Student: What surface of this DUF1934 domain-containing protein from Aerococcus christensenii does the antibody Fv cover?

Target: MEVIKERVKIVGENQIRQDEEQEVIPFSSLGTIYIHEQAIFLTFEMEDASGKHDIRMKLAKDKQSAEIVRRNNMGKLKLPLVLGKDQTFTYALAGVGQLALQSRLNALEVEGDEGQGRVVCQYDLSDPYKKAIGKYQLELQYWREVV

Starting heavy (HC) and light (LC) chains: VH: EVQLVESGGGLIQPGGSLRLSCAASGLDLDLDEVSWVRQAPGKGLEWVSVINQGGSTYYADSVKGRFTISRDNSKNTLYLQMNSLRAEDTAVYYCARRENGAESWGQGTLVTVSS VL: DIQMTQSPSSLSASVGDRVTITCQASQDIFDDLNWYQQKPGKAPKLLIYDADTLHTGVPSRFSGSGSGTDFTFTISSLQPEDIATYYCQQRLLNPETFGQGTRLEIK

Predicted starting complex, target first:
Amino acid sequence: MEVIKERVKIVGENQIRQDEEQEVIPFSSLGTIYIHEQAIFLTFEMEDASGKHDIRMKLAKDKQSAEIVRRNNMGKLKLPLVLGKDQTFTYALAGVGQLALQSRLNALEVEGDEGQGRVVCQYDLSDPYKKAIGKYQLELQYWREVV
Amino acid sequence: EVQLVESGGGLIQPGGSLRLSCAASGLDLDLDEVSWVRQAPGKGLEWVSVINQGGSTYYADSVKGRFTISRDNSKNTLYLQMNSLRAEDTAVYYCARRENGAESWGQGTLVTVSS
Amino acid sequence: DIQMTQSPSSLSASVGDRVTITCQASQDIFDDLNWYQQKPGKAPKLLIYDADTLHTGVPSRFSGSGSGTDFTFTISSLQPEDIATYYCQQRLLNPETFGQGTRLEIK
Repeated sequence: MEVIKERVKIVGENQIRQDEEQEVIPFSSLGTIYIHEQAIFLTFEMEDASGKHDIRMKLAKDKQSAEIVRRNNMGKLKLPLVLGKDQTFTYALAGVGQLALQSRLNALEVEGDEGQGRVVCQYDLSDPYKKAIGKYQLELQYWREVV
Repeated sequence: EVQLVESGGGLIQPGGSLRLSCAASGLDLDLDEVSWVRQAPGKGLEWVSVINQGGSTYYADSVKGRFTISRDNSKNTLYLQMNSLRAEDTAVYYCARRENGAESWGQGTLVTVSS
Repeated sequence: DIQMTQSPSSLSASVGDRVTITCQASQDIFDDLNWYQQKPGKAPKLLIYDADTLHTGVPSRFSGSGSGTDFTFTISSLQPEDIATYYCQQRLLNPETFGQGTRLEIK
């Protein structure tokens, strides 16, 4: 089974809505795309006021699910996303403990190949009692880096 | 409490067929992935098959074309249809719930393929 | 398919010893690796997921480390109840392959 692996430039934004506030966080990074018959993986780094974050996105080829992994100095978030279905997960935070949360994928758009493409991922987070935490839209484009 | 109970194992001749069942309680198979894993006597664990929430199925090369995974959400039950059975398919078959941060396994059901 | 190579195949150690088991993947699996304990006649039990995270209720003497292709499982002070066979499993891609197992015996 073959894996296509390419260096890519990634440009995108993360739109975050919590309570009545909205925040748009743009990012631009070099990364890697891994294309497998079952899933597409994008790995890249983003930086904000809290520091650097390593990101891996696993995007199922059937477009029914995704997984976002974010690693930073506070810990690792492994976010399961299944279209139209609540998923319970735990988030381990350094010095705090584990926090139980729920996620719900609302839309997943994945277009392109190893040369260029576009991803849109919309999801909600809530607490175990279904109280809304936020609504998120991650949108990015990537293209092969010519060196 | 999540429980997974396998059934349908037994003694069968080579070339025969069996259908294994995995009855689930305390979870909804429409919302979770459950897979089949087998273990031949005295040997290690071998991943066999999975069906995901979108209905896509995946198989180990050793069983591809002979085994079919399916589910019946009204009965909350996972199935493994095993055709063209061979001696090397002799194993305890487990169903296992794939869950972030926690897994549940059944007790296993023994399939023996022998003349 | 991703091949998982586990070492050693068997190991004998005394109560209180530090035990180390390694697992090597044939390709980068990030940290998508689980460790299982299996006692004779029982189903496997998850100990560690995502390479280094203890499953709920697992004693702190168990630990895991690694990322990419090289992973280590450690028992800091071996106890009599730790007699079992231990398996690694990659969880990145189907088929979610297991290592061949490490049988641990106590002297």

Tutor: Mostly strands, with some adjoining loops. The target presents aromatic Tyr34, His36 and Phe41 alongside basic Arg56, Lys58, Arg71, Lys76 and Lys78. Numbering is sequential along each chain. All structures and binding changes here are computed, not measured.

Student: What does LC Y49S/N94R do?

Tutor: Predicted affinity is about the same, so the starting design remains the parent. LC Tyr49 only grazes the target, leaving little to lose. LC Arg94 keeps the backbone hydrogen bond to target Gln38, though Asn94's other bond to it goes.

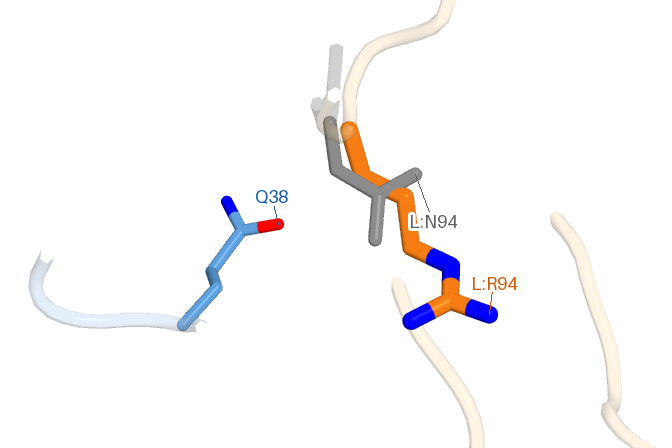
LC N94R beside target Gln38, with the old side chain gray, the new one orange and target residues blue. These views use one predicted model apiece and draw its polar contacts as dashes; only those that persist from model to model count as bonds in the text.

Student: And LC L92N/L93M?

Tutor: It ranks lower. In the parent, both leucines lie against target Phe41, and LC Leu93 also meets His36. Polar asparagine may suit that aromatic patch poorly, but the mutant's placement is too uncertain to confirm this.

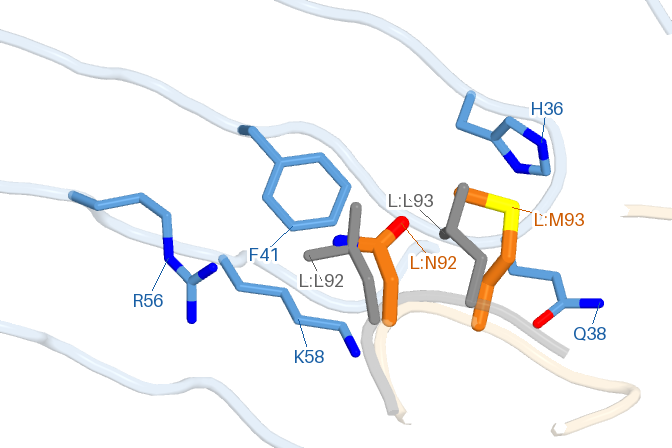
LC L92N/L93M near target His36, Gln38 and Phe41.

Student: What about LC D28F/L92D?

Tutor: This mutant scores below the parent, again without a reliable binding mode. LC Asp28 only brushes target Tyr34, whereas LC Leu92 rests on Phe41. A charge there could be costly, though the substitutions cannot be separated.

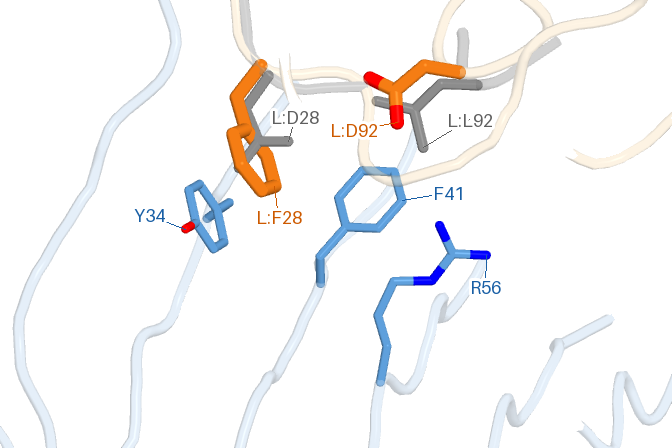
LC D28F/L92D overlaid on the parent's pose, near target Tyr34, Phe41 and Arg56.

Student: How does LC Q27W fare?

Tutor: Predicted affinity rises, making this the new parent. Glutamine hardly reaches target Val3, while tryptophan lies against both Val3 and Tyr34. Its broad ring probably buries more nonpolar surface.

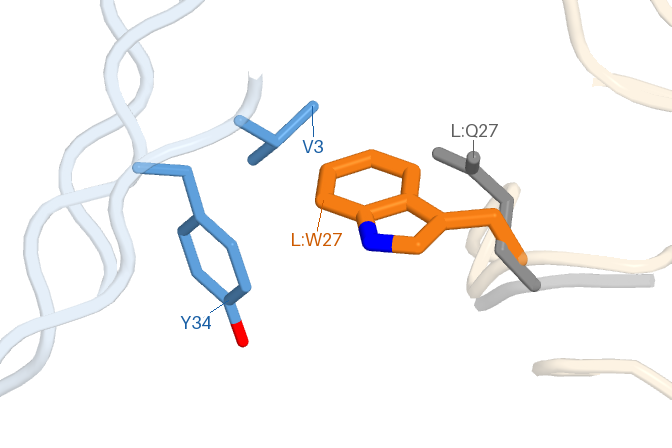
LC Q27W with target Val3 and Tyr34.

Student: What happens with HC D30S/G54A?

Tutor: Predicted affinity is much higher, and both substitutions are carried forward. HC residue 30 gives up its salt bridge to target Lys85, HC Ala54 lightly touches Gln64, Val82 and Lys85, and HC Gln53 gains packing against target Gln87. The loops may settle better, but these small changes do not fully explain the gain or show which substitution drives it.

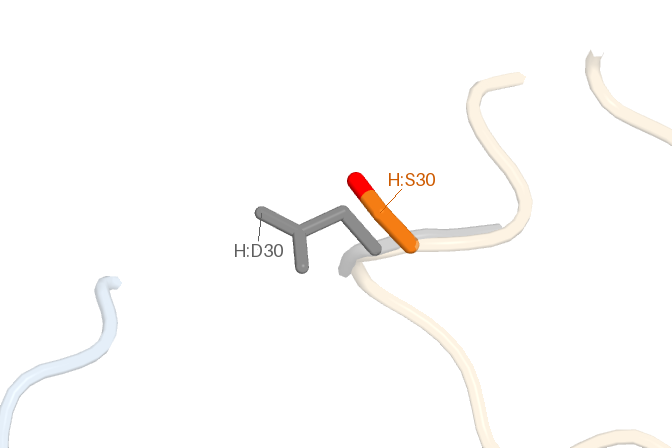
HC D30S, with the old binder overlaid on the new pose and no target residue near enough to draw.

Student: And HC S56D with LC D32A?

Tutor: That is a poorer predicted binder. HC Ser56 hydrogen-bonds to target Asp62, and aspartate puts like charges together instead. LC Ala32 loses Asp32's salt bridges to target Arg56 and Lys78. Either change could hurt, even though LC Asp31 picks up Arg56.

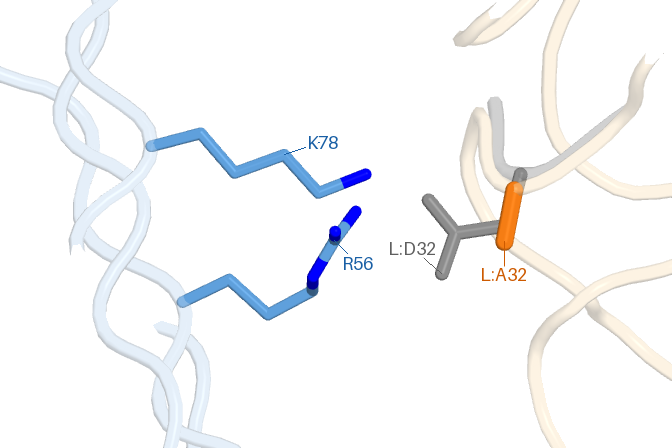
LC D32A beside target Arg56 and Lys78.

Student: What does LC W27Q/L92A give?

Tutor: Predicted affinity falls sharply, and the model cannot place the antibody with confidence. The pair removes the tryptophan that covers target Met1, Val3 and Tyr34, and shortens the leucine on Phe41. Giving up both hydrophobic contacts is a plausible cause.

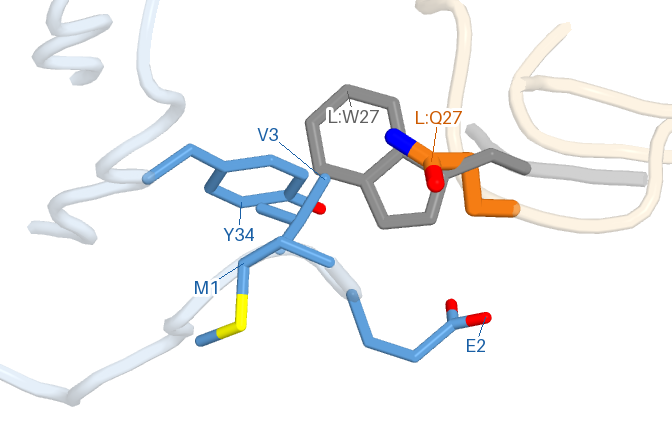
LC W27Q near target Met1, Val3 and Tyr34.

Student: How about HC N100Y?

Tutor: It ranks far lower. HC Asn100 hydrogen-bonds to the backbone of target Thr88 and sits against Phe89. Tyrosine lies against target Lys78 instead, and the antibody shifts, losing HC Gln53's packing on target Gln87. The site seems to suit a compact polar side chain.

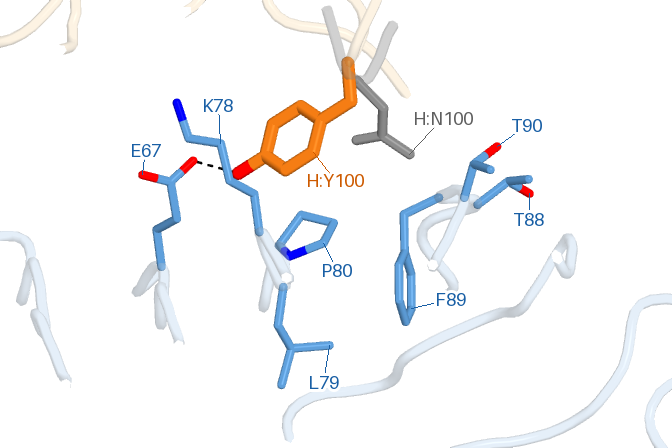
HC N100Y among target Lys78, Thr88 and Phe89.

Student: And LC D50R?

Tutor: The mutant scores far below the parent. Aspartate pairs with target Lys76 and Lys78, whereas arginine brings positive charge near Arg56 and Lys78. A new salt bridge to target Glu67 apparently cannot offset the reversal in such basic surroundings.

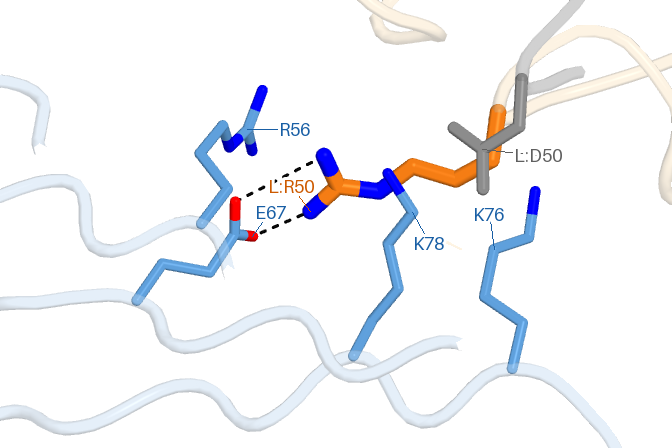
LC D50R with target Arg56, Glu67, Lys76 and Lys78.

Student: What about HC L31N with LC D31E?

Tutor: Predicted affinity is higher, so this becomes the parent. HC residue 31 only skims target Gln87 either way, and LC Glu31 keeps the salt bridges to target Arg71 and Lys76. Longer reach or one less exposed leucine might help, but the contacts leave the reason open.

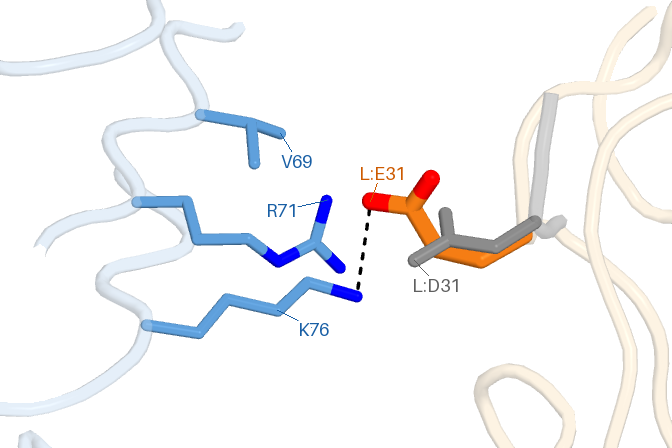
LC D31E near target Val69, Arg71 and Lys76.

Student: How does HC S56N with LC L93S compare?

Tutor: It ranks lower. HC Asn56 preserves the hydrogen bond to target Asp62, but LC Ser93 loses leucine's contact with target Phe41 and scarcely reaches His36. That lost packing is the likelier cause, although LC Trp27 now meets His36.

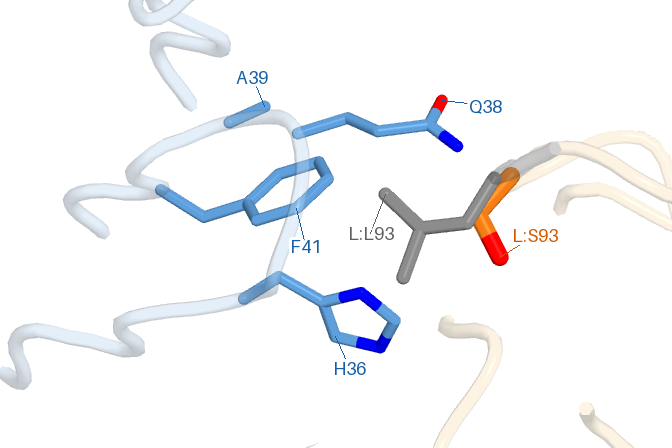
LC L93S beside target His36 and Phe41.

Student: And HC N100Q with LC F30E?

Tutor: Predicted affinity falls steeply. The longer HC Gln100 misses the backbone bond to target Thr88. LC Phe30 nestles against target Tyr34, Phe41, Thr43 and Arg56, while glutamate keeps only the Arg56 contact and forms salt bridges with Arg56 and Arg71. These evidently do not make up for the combined losses.

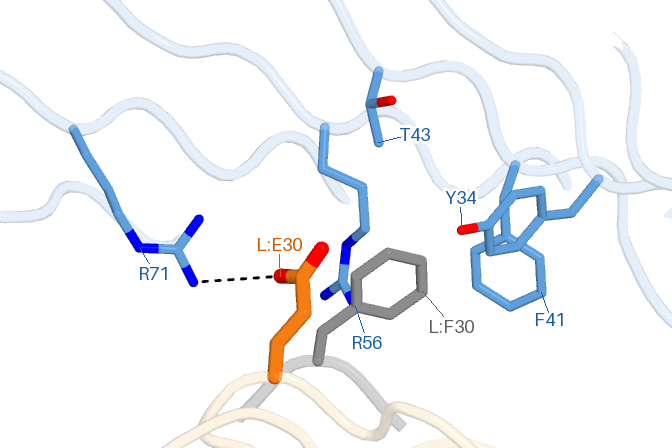
LC F30E among target Tyr34, Phe41, Thr43, Arg56 and Arg71.

Student: What does LC L92G do alone?

Tutor: It is a poorer predicted binder. The backbone hydrogen bond to target Lys58 survives, but the packing on Phe41 disappears. This suggests that the leucine side chain itself matters, though glycine may also loosen the loop.

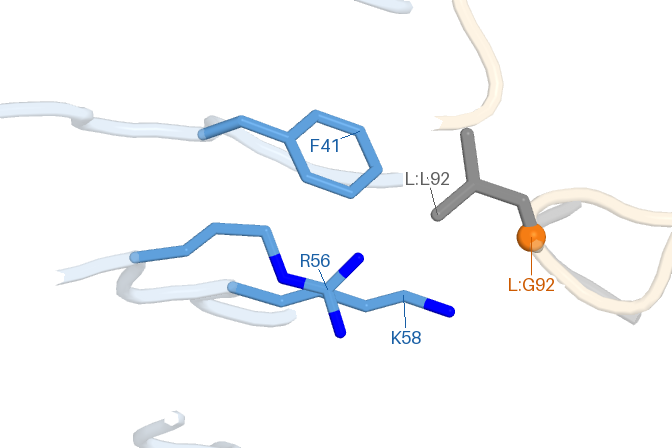
LC L92G near target Phe41 and Lys58.

Student: What about HC R98W?

Tutor: Predicted affinity hardly moves, and the parent stays. Arginine sits near the like charge of target Lys78. Tryptophan removes that pairing but finds no lasting contact, so the repulsion may be minor.

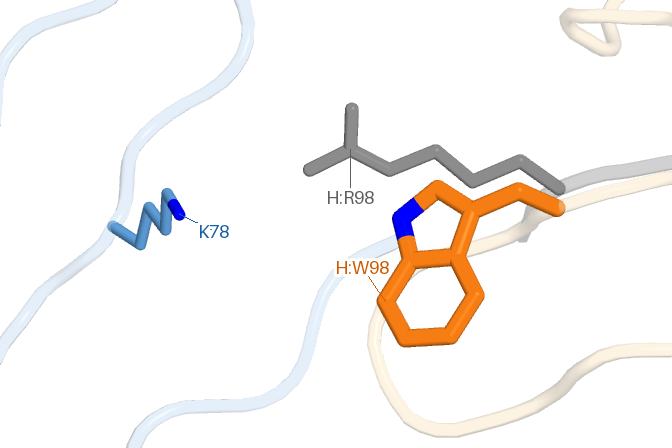
HC R98W beside target Lys78.

Student: And LC L92F?

Tutor: It ranks level with the parent, which keeps its leucine. Phenylalanine still lies against target Phe41 but loses the backbone bond to Lys58. LC Phe30 comes off Phe41, while LC Ile2, Trp27 and Leu93 gain contact with target Met1. The extra bulk appears to trade one set of contacts for another.

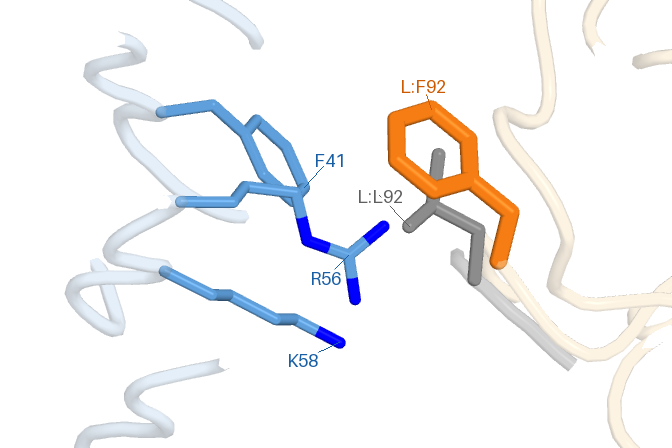
LC L92F with target Phe41, Arg56 and Lys58.

Student: How does LC D28E/F30R fare?

Tutor: Predicted affinity is lower. LC Glu28 gains packing on target Tyr34, but LC Arg30 loses the ring's contacts with Tyr34, Phe41 and Thr43. It bridges to target Glu67 while pressing against the like charge of Arg56. Losing the ring probably matters, though neither charged replacement at LC 30 appears alone.

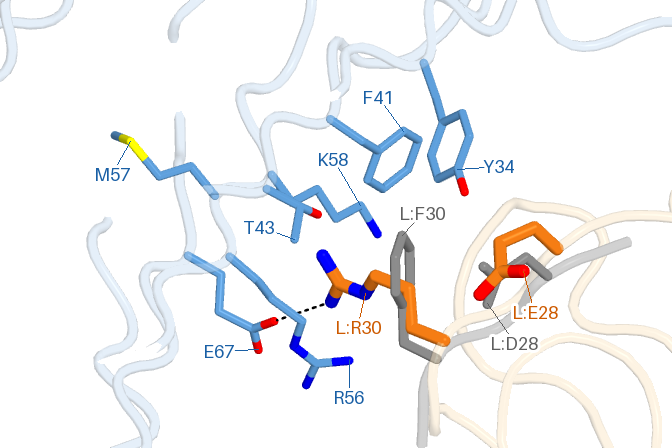
LC D28E/F30R near target Tyr34, Phe41, Arg56 and Glu67.

Student: Which design is best overall?

Tutor: The one combining HC D30S/L31N/G54A with LC Q27W/D31E. Its predicted affinity is far above the starting design's, and its interface is modelled with confidence.

Final sequences: VH: EVQLVESGGGLIQPGGSLRLSCAASGLDLSNDEVSWVRQAPGKGLEWVSVINQAGSTYYADSVKGRFTISRDNSKNTLYLQMNSLRAEDTAVYYCARRENGAESWGQGTLVTVSS VL: DIQMTQSPSSLSASVGDRVTITCQASWDIFEDLNWYQQKPGKAPKLLIYDADTLHTGVPSRFSGSGSGTDFTFTISSLQPEDIATYYCQQRLLNPETFGQGTRLEIK

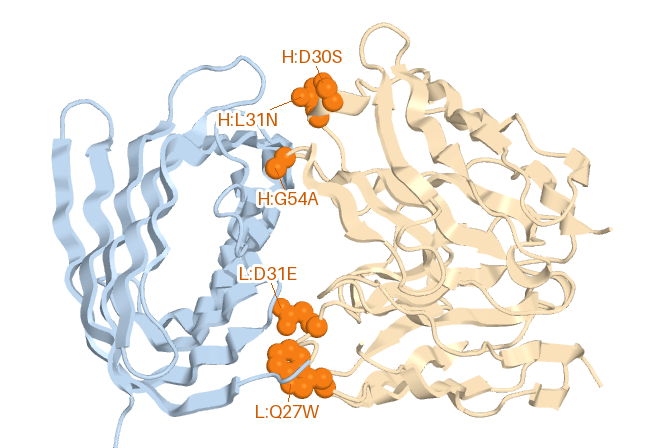
The final complex, with the target pale blue, the binder pale orange and side chains that differ from the start as orange spheres.

Student: So what does this target want from a binder?

Tutor: The predictions favor hydrophobic cover for target Val3, Tyr34, His36 and Phe41: tryptophan at LC 27, phenylalanine at LC 30, leucine or phenylalanine at LC 92, and leucine at LC 93. Beside that patch, they favor acidic residues at LC 31, 32 and 50, facing target Arg56, Arg71, Lys76 and Lys78.

On the heavy chain, they favor Asn100 against the target's Thr88 backbone, a neutral hydrogen-bonding residue at 56 opposite target Asp62, and Ser30 together with Ala54 near target Lys85.

They argue against shrinking or charging the hydrophobic residues, placing positive charge at LC 50 or enlarging HC 100. Several of these lessons rest on paired substitutions, and an added salt bridge is no guarantee of higher predicted affinity.